The target is a plasmid stabilization protein from Candidatus Yanofskybacteria, possibly a single domain of it: MDRIDKALKKLSEKEKIWVKEITKALQSGRFDNLNIKKLKIGYDIFRVRKGRIRIIYQIRKKEVFILKVGFRKEDTYRL

The starting design is an 86-residue minibinder: EEEEVDKLAKLAVEALEEVLDLEDDDEWFFVMYPLNVKSKKLAKKVAKKVAKEMKKVVKKLKKGKKAIEEVENYAENIESFLNILQ

Co-folded model of the target and the binder:
């Protein structure tokens, strides 16, 4: 079963662009316009949100590790 | 190359235990991959090794069926995610 292809097909073209922009920003160290929350103090694990996209990542010695990508179902704007 | 694969796999497994309980999203997949690695050949080697080790962690933690399925699909998750980044 091709779960990733099904999840990716649910993303609009705009949402795919957002994923690209988020990862480029994380890689370049530009966090100013990102909605970021630290999830684990001792491990430098963070969550960035945009729309219904959630990306969990870890920073280690200037490397960015994407850990988990998630989506909220049928969410309206307003958080 | 082999040493880099082992390093990346160890980092991914260490992070797995910390992310399994984070966020209850409706749809999610694991990536567990450093953004600085550009080689798709290296990414595939890492994915295979990580998937093997992650199965052990998920079984030890007695996590649910969805977590086990995500670990089994890990290599495909990495490829799909990297394709988005192109």
């Amino acid at each position: 079963m091709d779960r990733i292809d099904k999840a990716l097909k649910k993303l609009s073209e705009k949402e795919k662009i957002w994923v690209k922009e988020i990862t480029k920003a994380l890689q370049s160290g530009r966090f100013d316009n990102l909605n970021i929350k630290k999830l684990k103090i001792g491990y430098d694990i963070f969550r960035v949100r945009k729309g219904r996209i959630r990306i969990i990542y870890q920073i280690r010695k200037k490397e960015v590790f994407i850990l988990k990508v998630g989506f909220r179902k049928e969410d309206t704007y307003r958080l | 190359e082999e040493e880099e694969v082992d390093k990346l796999a160890k980092l991914a497994v260490e992070a797995l235990e910390e992310v399994l309980d984070l966020e209850d999203d409706d749809e999610w997949f694991f990536v567990m991959y450093p953004l600085n690695v550009k080689s798709k050949k290296l990414a595939k080697k890492v994915a295979k090794k990580v998937a093997k080790e992650m199965k052990k962690v998920v079984k030890k933690l007695k996590k649910g069926k969805k977590a086990i399925e995500e670990v089994e699909n890990y290599a495909e998750n990495i490829e799909s995610f990297l394709n988005i980044l192109q």

The site spans helices near the target's N-terminus, strands further along its chain, and the adjoining loops. It mixes hydrophobic side chains with many lysines and arginines. Every structure and binding effect described here is computed rather than measured.

## Mutant 1: position 35

What does L35F, in a binder loop, do to the starting design? Predicted binding is essentially unchanged. Neither version settles into a reliable pose on the target, so there are no contacts to compare, and Leu35 stays.

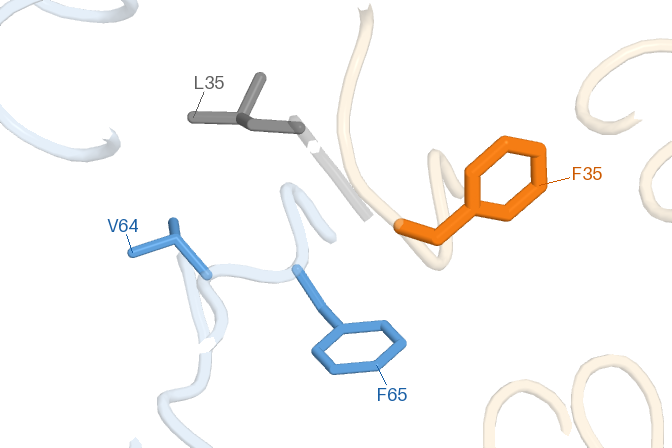
L35F near target Val64 and Phe65, with the old binder laid onto the new pose; in the close-ups the old side chain is gray, the new one orange and target residues blue. Here and below, any dashes link polar atoms that lie close in one sampled model; the discussion ignores those that don't recur across predictions.

## Mutant 2: position 30

How does F30M, in the binder's strand, compare with the start? Predicted binding is stronger, and this mutant becomes the running best. A credible pose now appears, with Met30 grazing target Leu67 and Lys68. So light a contact hardly explains the gain, but flexible methionine may let the strand settle where a rigid ring did not.

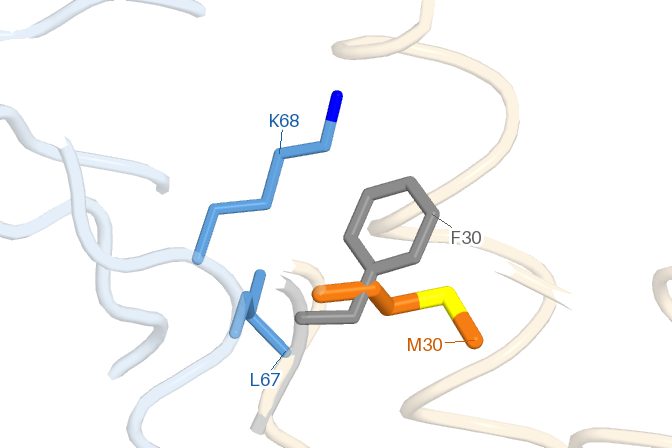
F30M with target Leu67 and Lys68.

## Mutant 3: position 28

What follows from W28F in the same strand? The score is about level, and Trp28 stays. Both rings lie against target Arg54, Ile56, Lys68, Val69 and Gly70, which suggests that a single aromatic ring is enough for this patch.

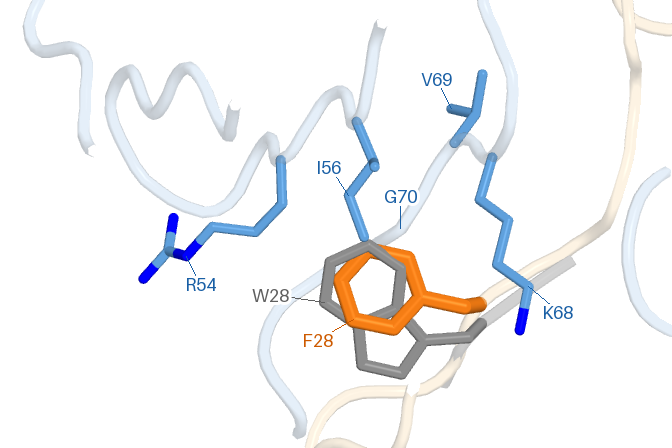
W28F with target Arg54, Ile56, Lys68, Val69 and Gly70.

## Mutant 4: position 18

How does E18K, a charge reversal in the binder's first helix, fare? The calculation has no real preference, so Glu18 remains. Glutamate forms a salt bridge with target Lys40 and rests on Tyr43. Lysine gives up the bridge but lies along Tyr43 and Ile45, where its hydrocarbon stem may compensate.

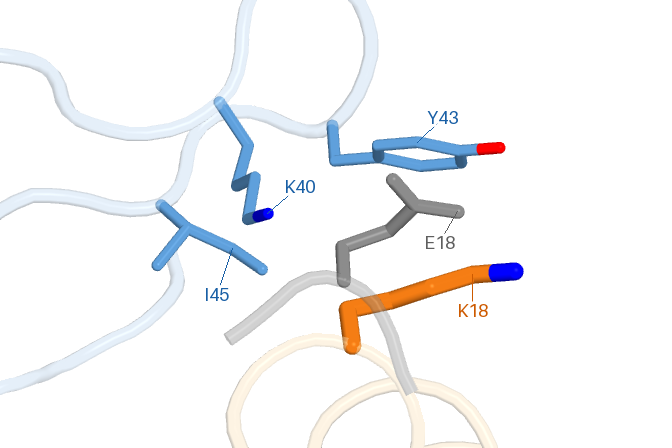
E18K with target Lys40, Tyr43 and Ile45.

## Mutant 5: position 36

What comes of N36R, in the loop beyond the binder's strand? Predicted binding hardly moves, and the mutation is dropped. Asn36 hydrogen-bonds to the backbone of target Val64, whereas arginine forms a salt bridge with Glu63. One polar contact seems to replace another of similar worth.

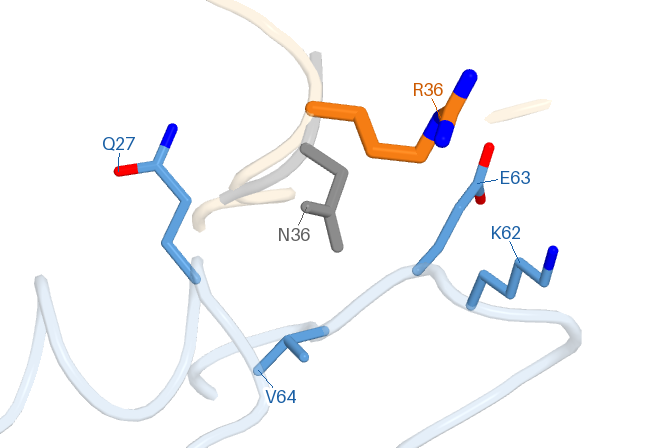
N36R with target Gln27, Lys62, Glu63 and Val64.

## Mutant 6: positions 11, 18 and 85

What if L11I and E18K in the first helix are combined with L85I in the third? The mutant roughly ties with the running best by the score, and none of the three is kept. Ile11 retains leucine's contact with target Arg60 and adds Phe65, while Ile85 sits on target Thr23 as leucine did. Lys18 again trades the target's Lys40 for Ile45.

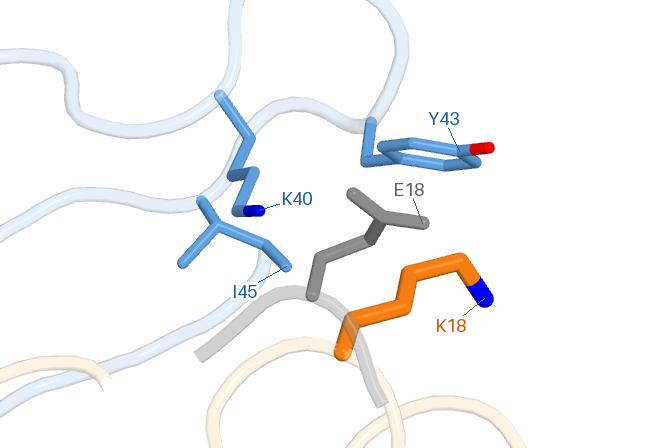
E18K in the triple mutant, with target Lys40, Tyr43 and Ile45.

## Mutant 7: position 16

How does the first helix respond to L16F? Predicted binding is much the same, so Leu16 stays. Leucine only brushes target Leu67 and Lys68, and phenylalanine makes no lasting contact with the target. There was apparently little to lose.

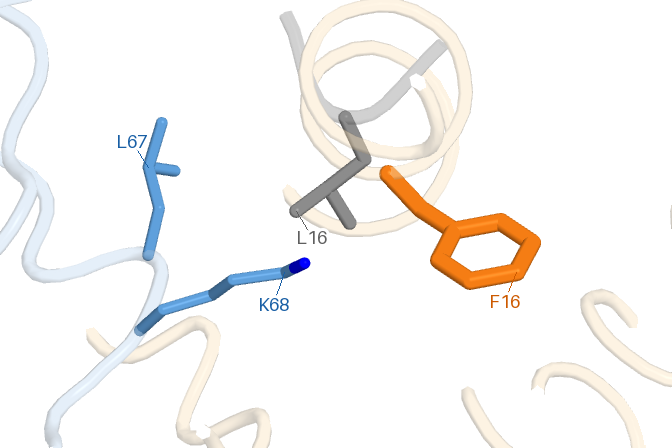
L16F with target Leu67 and Lys68.

## Mutant 8: positions 19, 81 and 85

What happens with V19Y in the first helix plus F81H and L85H in the third? The calculation strongly disfavors the mutant, which is discarded. In the running best, binder Val19 nestles against target Ile45 and Lys68, with a backbone hydrogen bond to the latter. Binder Phe81 covers target Ile66 and Val69, and binder Leu85 meets target Thr23.

The mutant has no dependable pose. Putting polar rings into these largely hydrophobic contacts is a plausible cause, though no single mutation can be blamed.

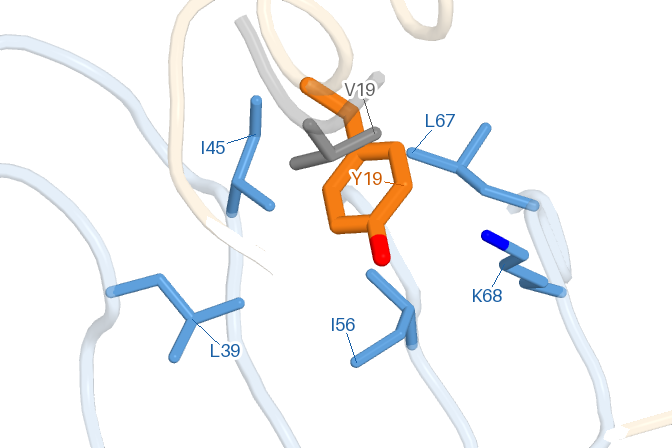
V19Y with target Leu39, Ile45, Ile56, Leu67 and Lys68.

## Mutant 9: position 34

What is the effect of P34F, in the loop after the strand? Predicted binding is far weaker, and Pro34 is retained. Proline rests against target Phe65, but with phenylalanine the pose becomes uncertain. Proline's compact ring and restricted backbone may hold the loop in a shape that fits.

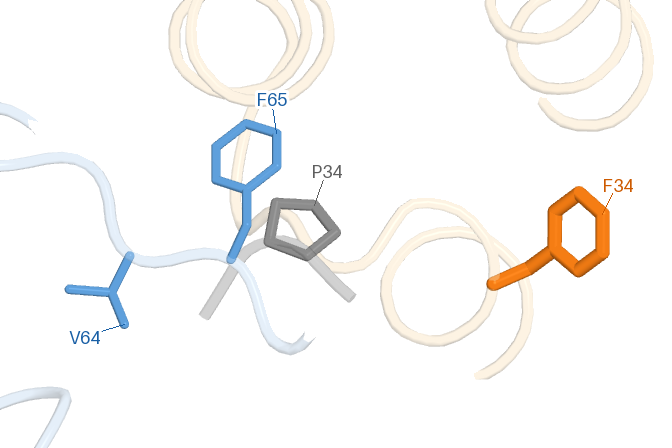
P34F laid onto the earlier design's pose, with target Val64 and Phe65.

## Mutant 10: position 14

Does E14A, in the first helix, make a difference? By the score it makes almost none, and Glu14 stays. The glutamate just reaches target Tyr43, and alanine has no persistent contact, as might be expected at the rim of an interface.

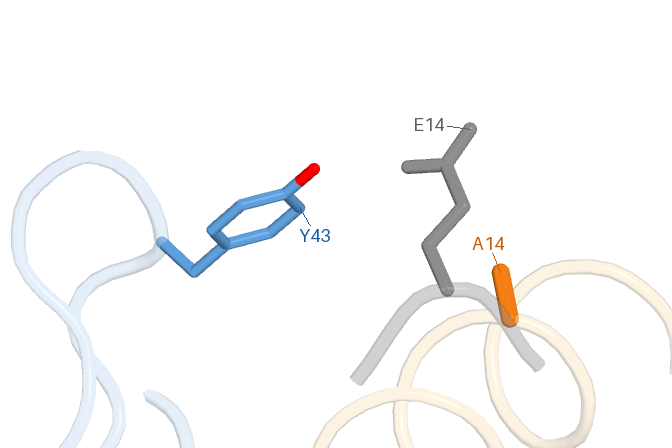
E14A with target Tyr43.

## Mutant 11: position 26

How does D26I, in the loop before the strand, turn out? It is far inferior by the score and is set aside. Binder Asp26 forms a salt bridge with target Arg54 and lies against Phe71 and Arg72. With isoleucine, no reliable pose remains. The loss of a negative charge beside two arginines may be responsible, as may a branched side chain that suits the loop poorly.

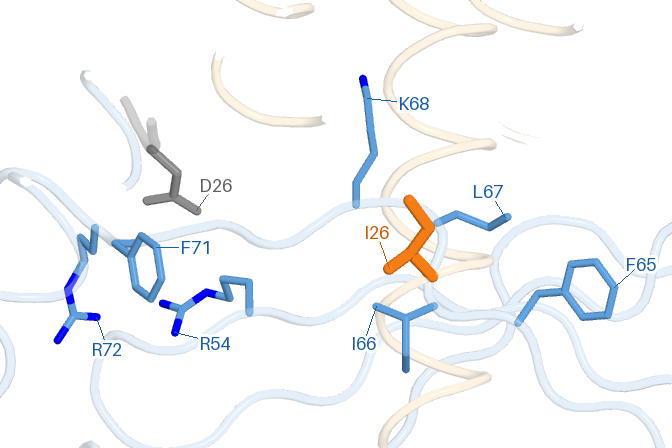
D26I laid onto the earlier design's pose, with target residues including Arg54, Phe71 and Arg72.

## Mutant 12: positions 28, 32 and 84

What do W28F in the strand, M32P just after it and I84L in the third helix do together? Predicted binding is much stronger, and all three pass into the new running best. Phe28 covers the same patch as tryptophan. Pro32 only skims target Ile66 and Leu67, where methionine leaned on Leu67. Leu84 keeps isoleucine's contact with target Leu8 and also reaches target Lys16 and Val19.

Elsewhere, binder Met30 settles onto target Lys68 and binder Leu85 onto target Lys20. Since W28F alone was neutral, the gain may come from a stiffer loop, broader helix packing or the combination.

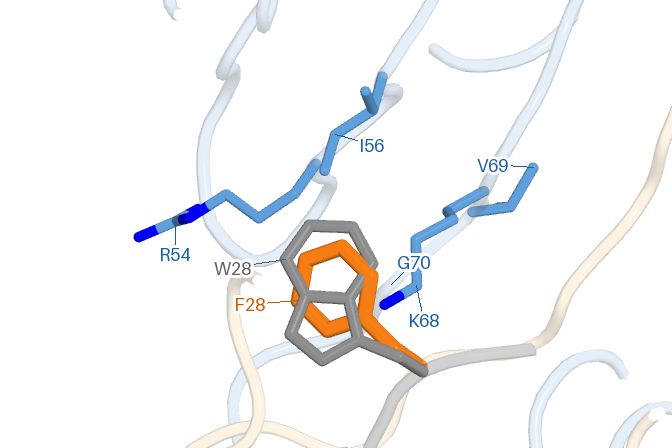
W28F in the triple mutant, with target Arg54, Ile56, Lys68, Val69 and Gly70.

## Mutant 13: position 33

What does Y33L, in the same loop, change? The calculation rates it about equal, and Tyr33 stays. Either residue makes a backbone-to-backbone hydrogen bond with target Ile66, a contact that does not use the side chain.

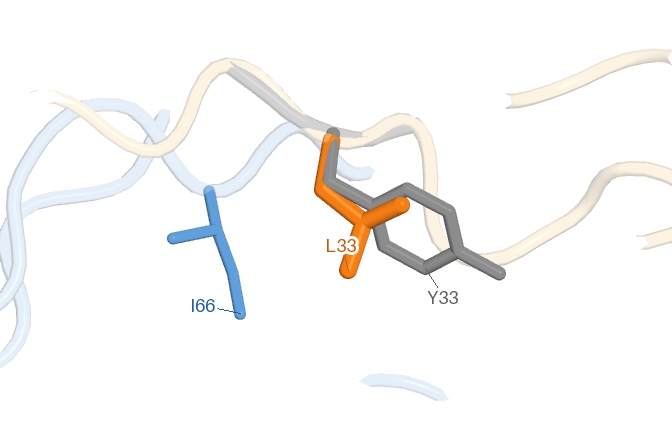
Y33L with target Ile66.

## Mutant 14: position 77

How does the third helix take N77F? Predicted binding is much weaker, so the mutation is rejected. Binder Asn77 sits against target Ile4, and phenylalanine touches both Ile4 and Leu8. However, binder Phe81 loses target Val19, binder Leu84 loses target Leu8, and binder Val19 loses its backbone hydrogen bond to target Lys68. The ring may gain its own contact by displacing others.

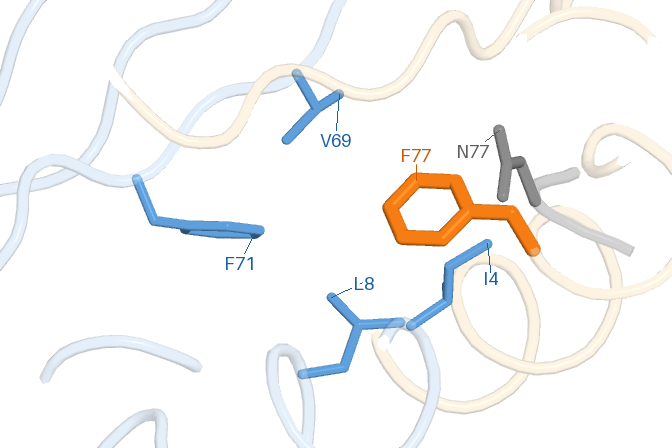
N77F with target Ile4, Leu8, Val69 and Phe71.

## Mutant 15: position 23

What about E23K, in the loop after the first helix? The score stays about where it was, and Glu23 is kept. Neither side chain makes steady contact with the target, which probably explains why the charge matters so little.

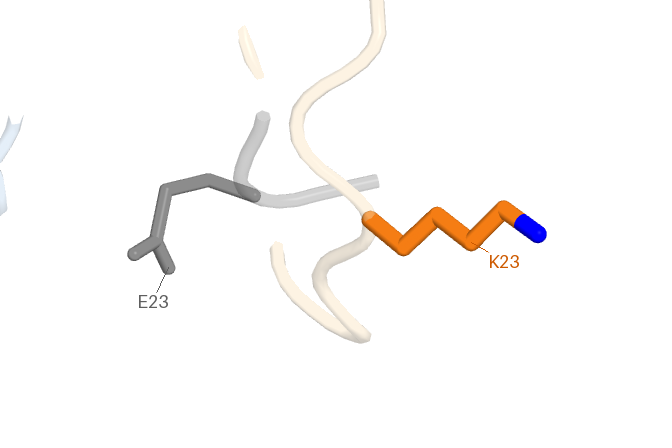
E23K, with the old binder laid onto the new pose and no target residue close enough to draw.

## Mutant 16: position 77

How does N77I compare with the running best? It is heavily disfavored by the calculation, and Asn77 stays. Asparagine lies against target Ile4, while the isoleucine mutant has no trustworthy pose. With both phenylalanine and isoleucine faring badly, this spot seems to prefer a small polar residue despite its hydrophobic neighbor.

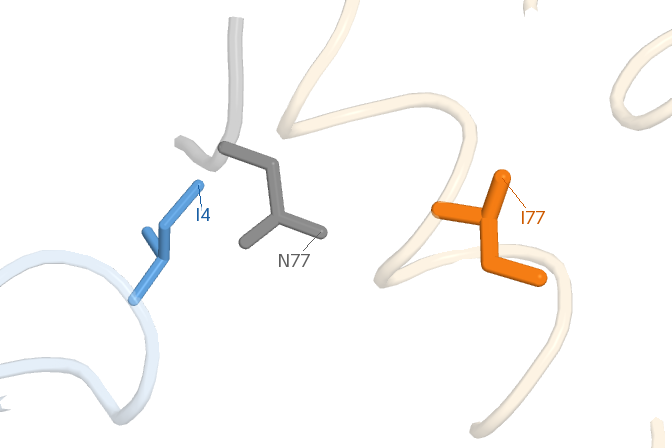
N77I laid onto the earlier design's pose, with target Ile4.

## Mutant 17: position 37

What results from V37I, which adds one carbon in a binder loop? The mutant is inferior by the score, so Val37 remains. Neither residue touches the target consistently, and the contacts do not explain the loss.

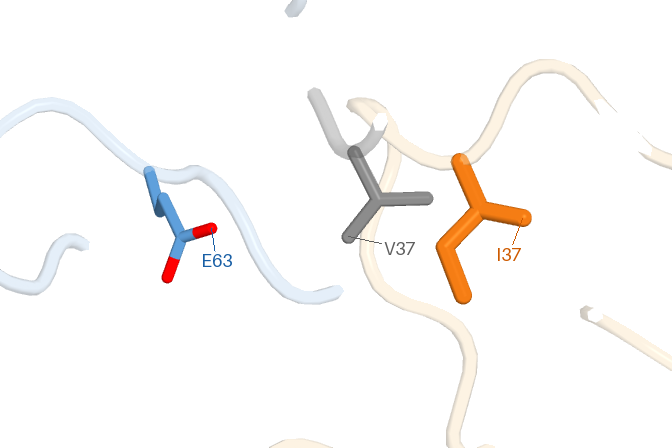
V37I with target Glu63.

## Mutant 18: position 76

Where does E76K, a charge reversal in the third helix, lead? The calculation favors it, and it joins the running best. Binder Glu76 sits close to the like charge of target Asp2, whereas lysine forms salt bridges with both Asp2 and Asp5. Turning repulsion into attraction is the likely reason for the gain. Nearby, binder Ser80 also comes to rest on target Ile4.

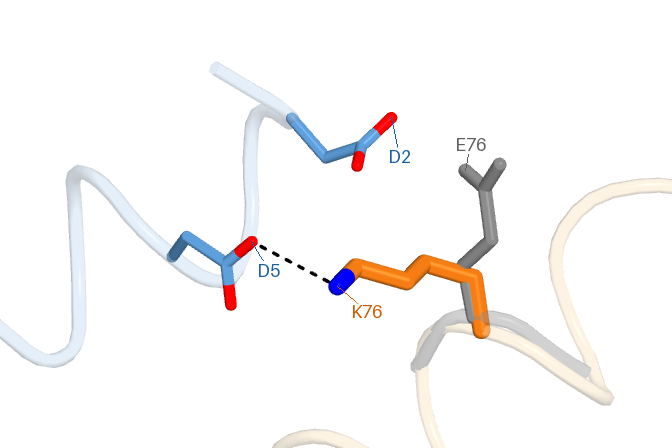
E76K with target Asp2 and Asp5.

## Mutant 19: positions 12, 15 and 19

What do A12M, A15I and V19G do together in the first helix? Predicted binding is far weaker, and none is carried forward. Met12 touches target Phe65 as alanine did, and Ile15 extends alanine's contact with target Leu67 to Gln58, Arg60 and Phe65. Gly19 barely reaches target Ile45, giving up valine's packing there and on Leu67, along with the backbone hydrogen bond to Lys68.

Glycine may leave a gap and loosen the helix, or the larger residues may crowd the interface. This mutant cannot separate those effects.

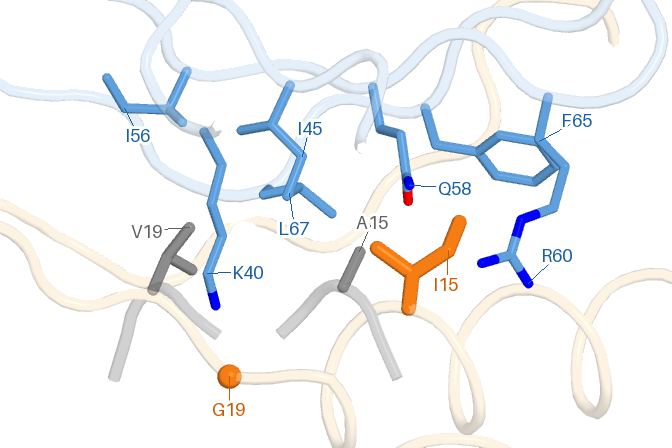
A15I and V19G with target residues including Ile45, Gln58, Arg60, Phe65 and Leu67.

## The resulting design

The best design overall is mutant 18, which carries W28F, F30M, M32P, E76K and I84L. Its modelled interface is confident, and its predicted binding is much stronger than that of the start.

Its sequence is: EEEEVDKLAKLAVEALEEVLDLEDDDEFFMVPYPLNVKSKKLAKKVAKKVAKEMKKVVKKLKKGKKAIEEVENYAKNIESFLNLLQ

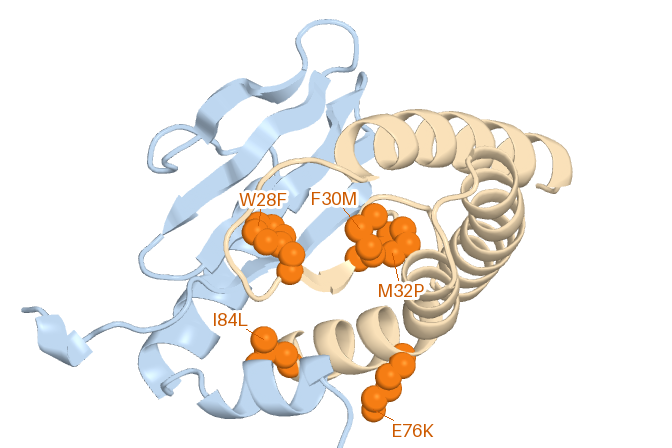
The whole final complex, with the target pale blue, the binder pale orange and side chains that differ from the start as orange spheres.

The predictions favor a binder that runs alongside the target's strand, with backbone hydrogen bonds from binder residues 27, 29, 31, 33 and 35 to target Phe71, Val69, Leu67, Ile66 and Val64, respectively. Along this stretch they favor an aromatic ring at 28, methionine over phenylalanine at 30, and proline at 34 against target Phe65.

Hydrophobic side chains on the binder's helices flank this pairing. Ala12, Ala15 and Val19 cover target Phe65, Leu67 and Ile45, while binder Phe81, Leu84 and Leu85 gather around target Val19. Support for these choices, and for Pro32, comes from the modelled contacts and from combined mutations, so their individual worth is uncertain.

Charge preferences are local. The calculation favors lysine at binder position 76, facing target Asp2 and Asp5, and aspartate over isoleucine at 26, near the target's arginines, but it is indifferent to charge reversal at 18 and 23. It argues against large hydrophobic replacements for binder Asn77 or Pro34, isoleucine at 37, and the tested combinations that replace binder Val19. Added contacts alone are no guarantee of stronger predicted binding, especially when neighboring ones are lost.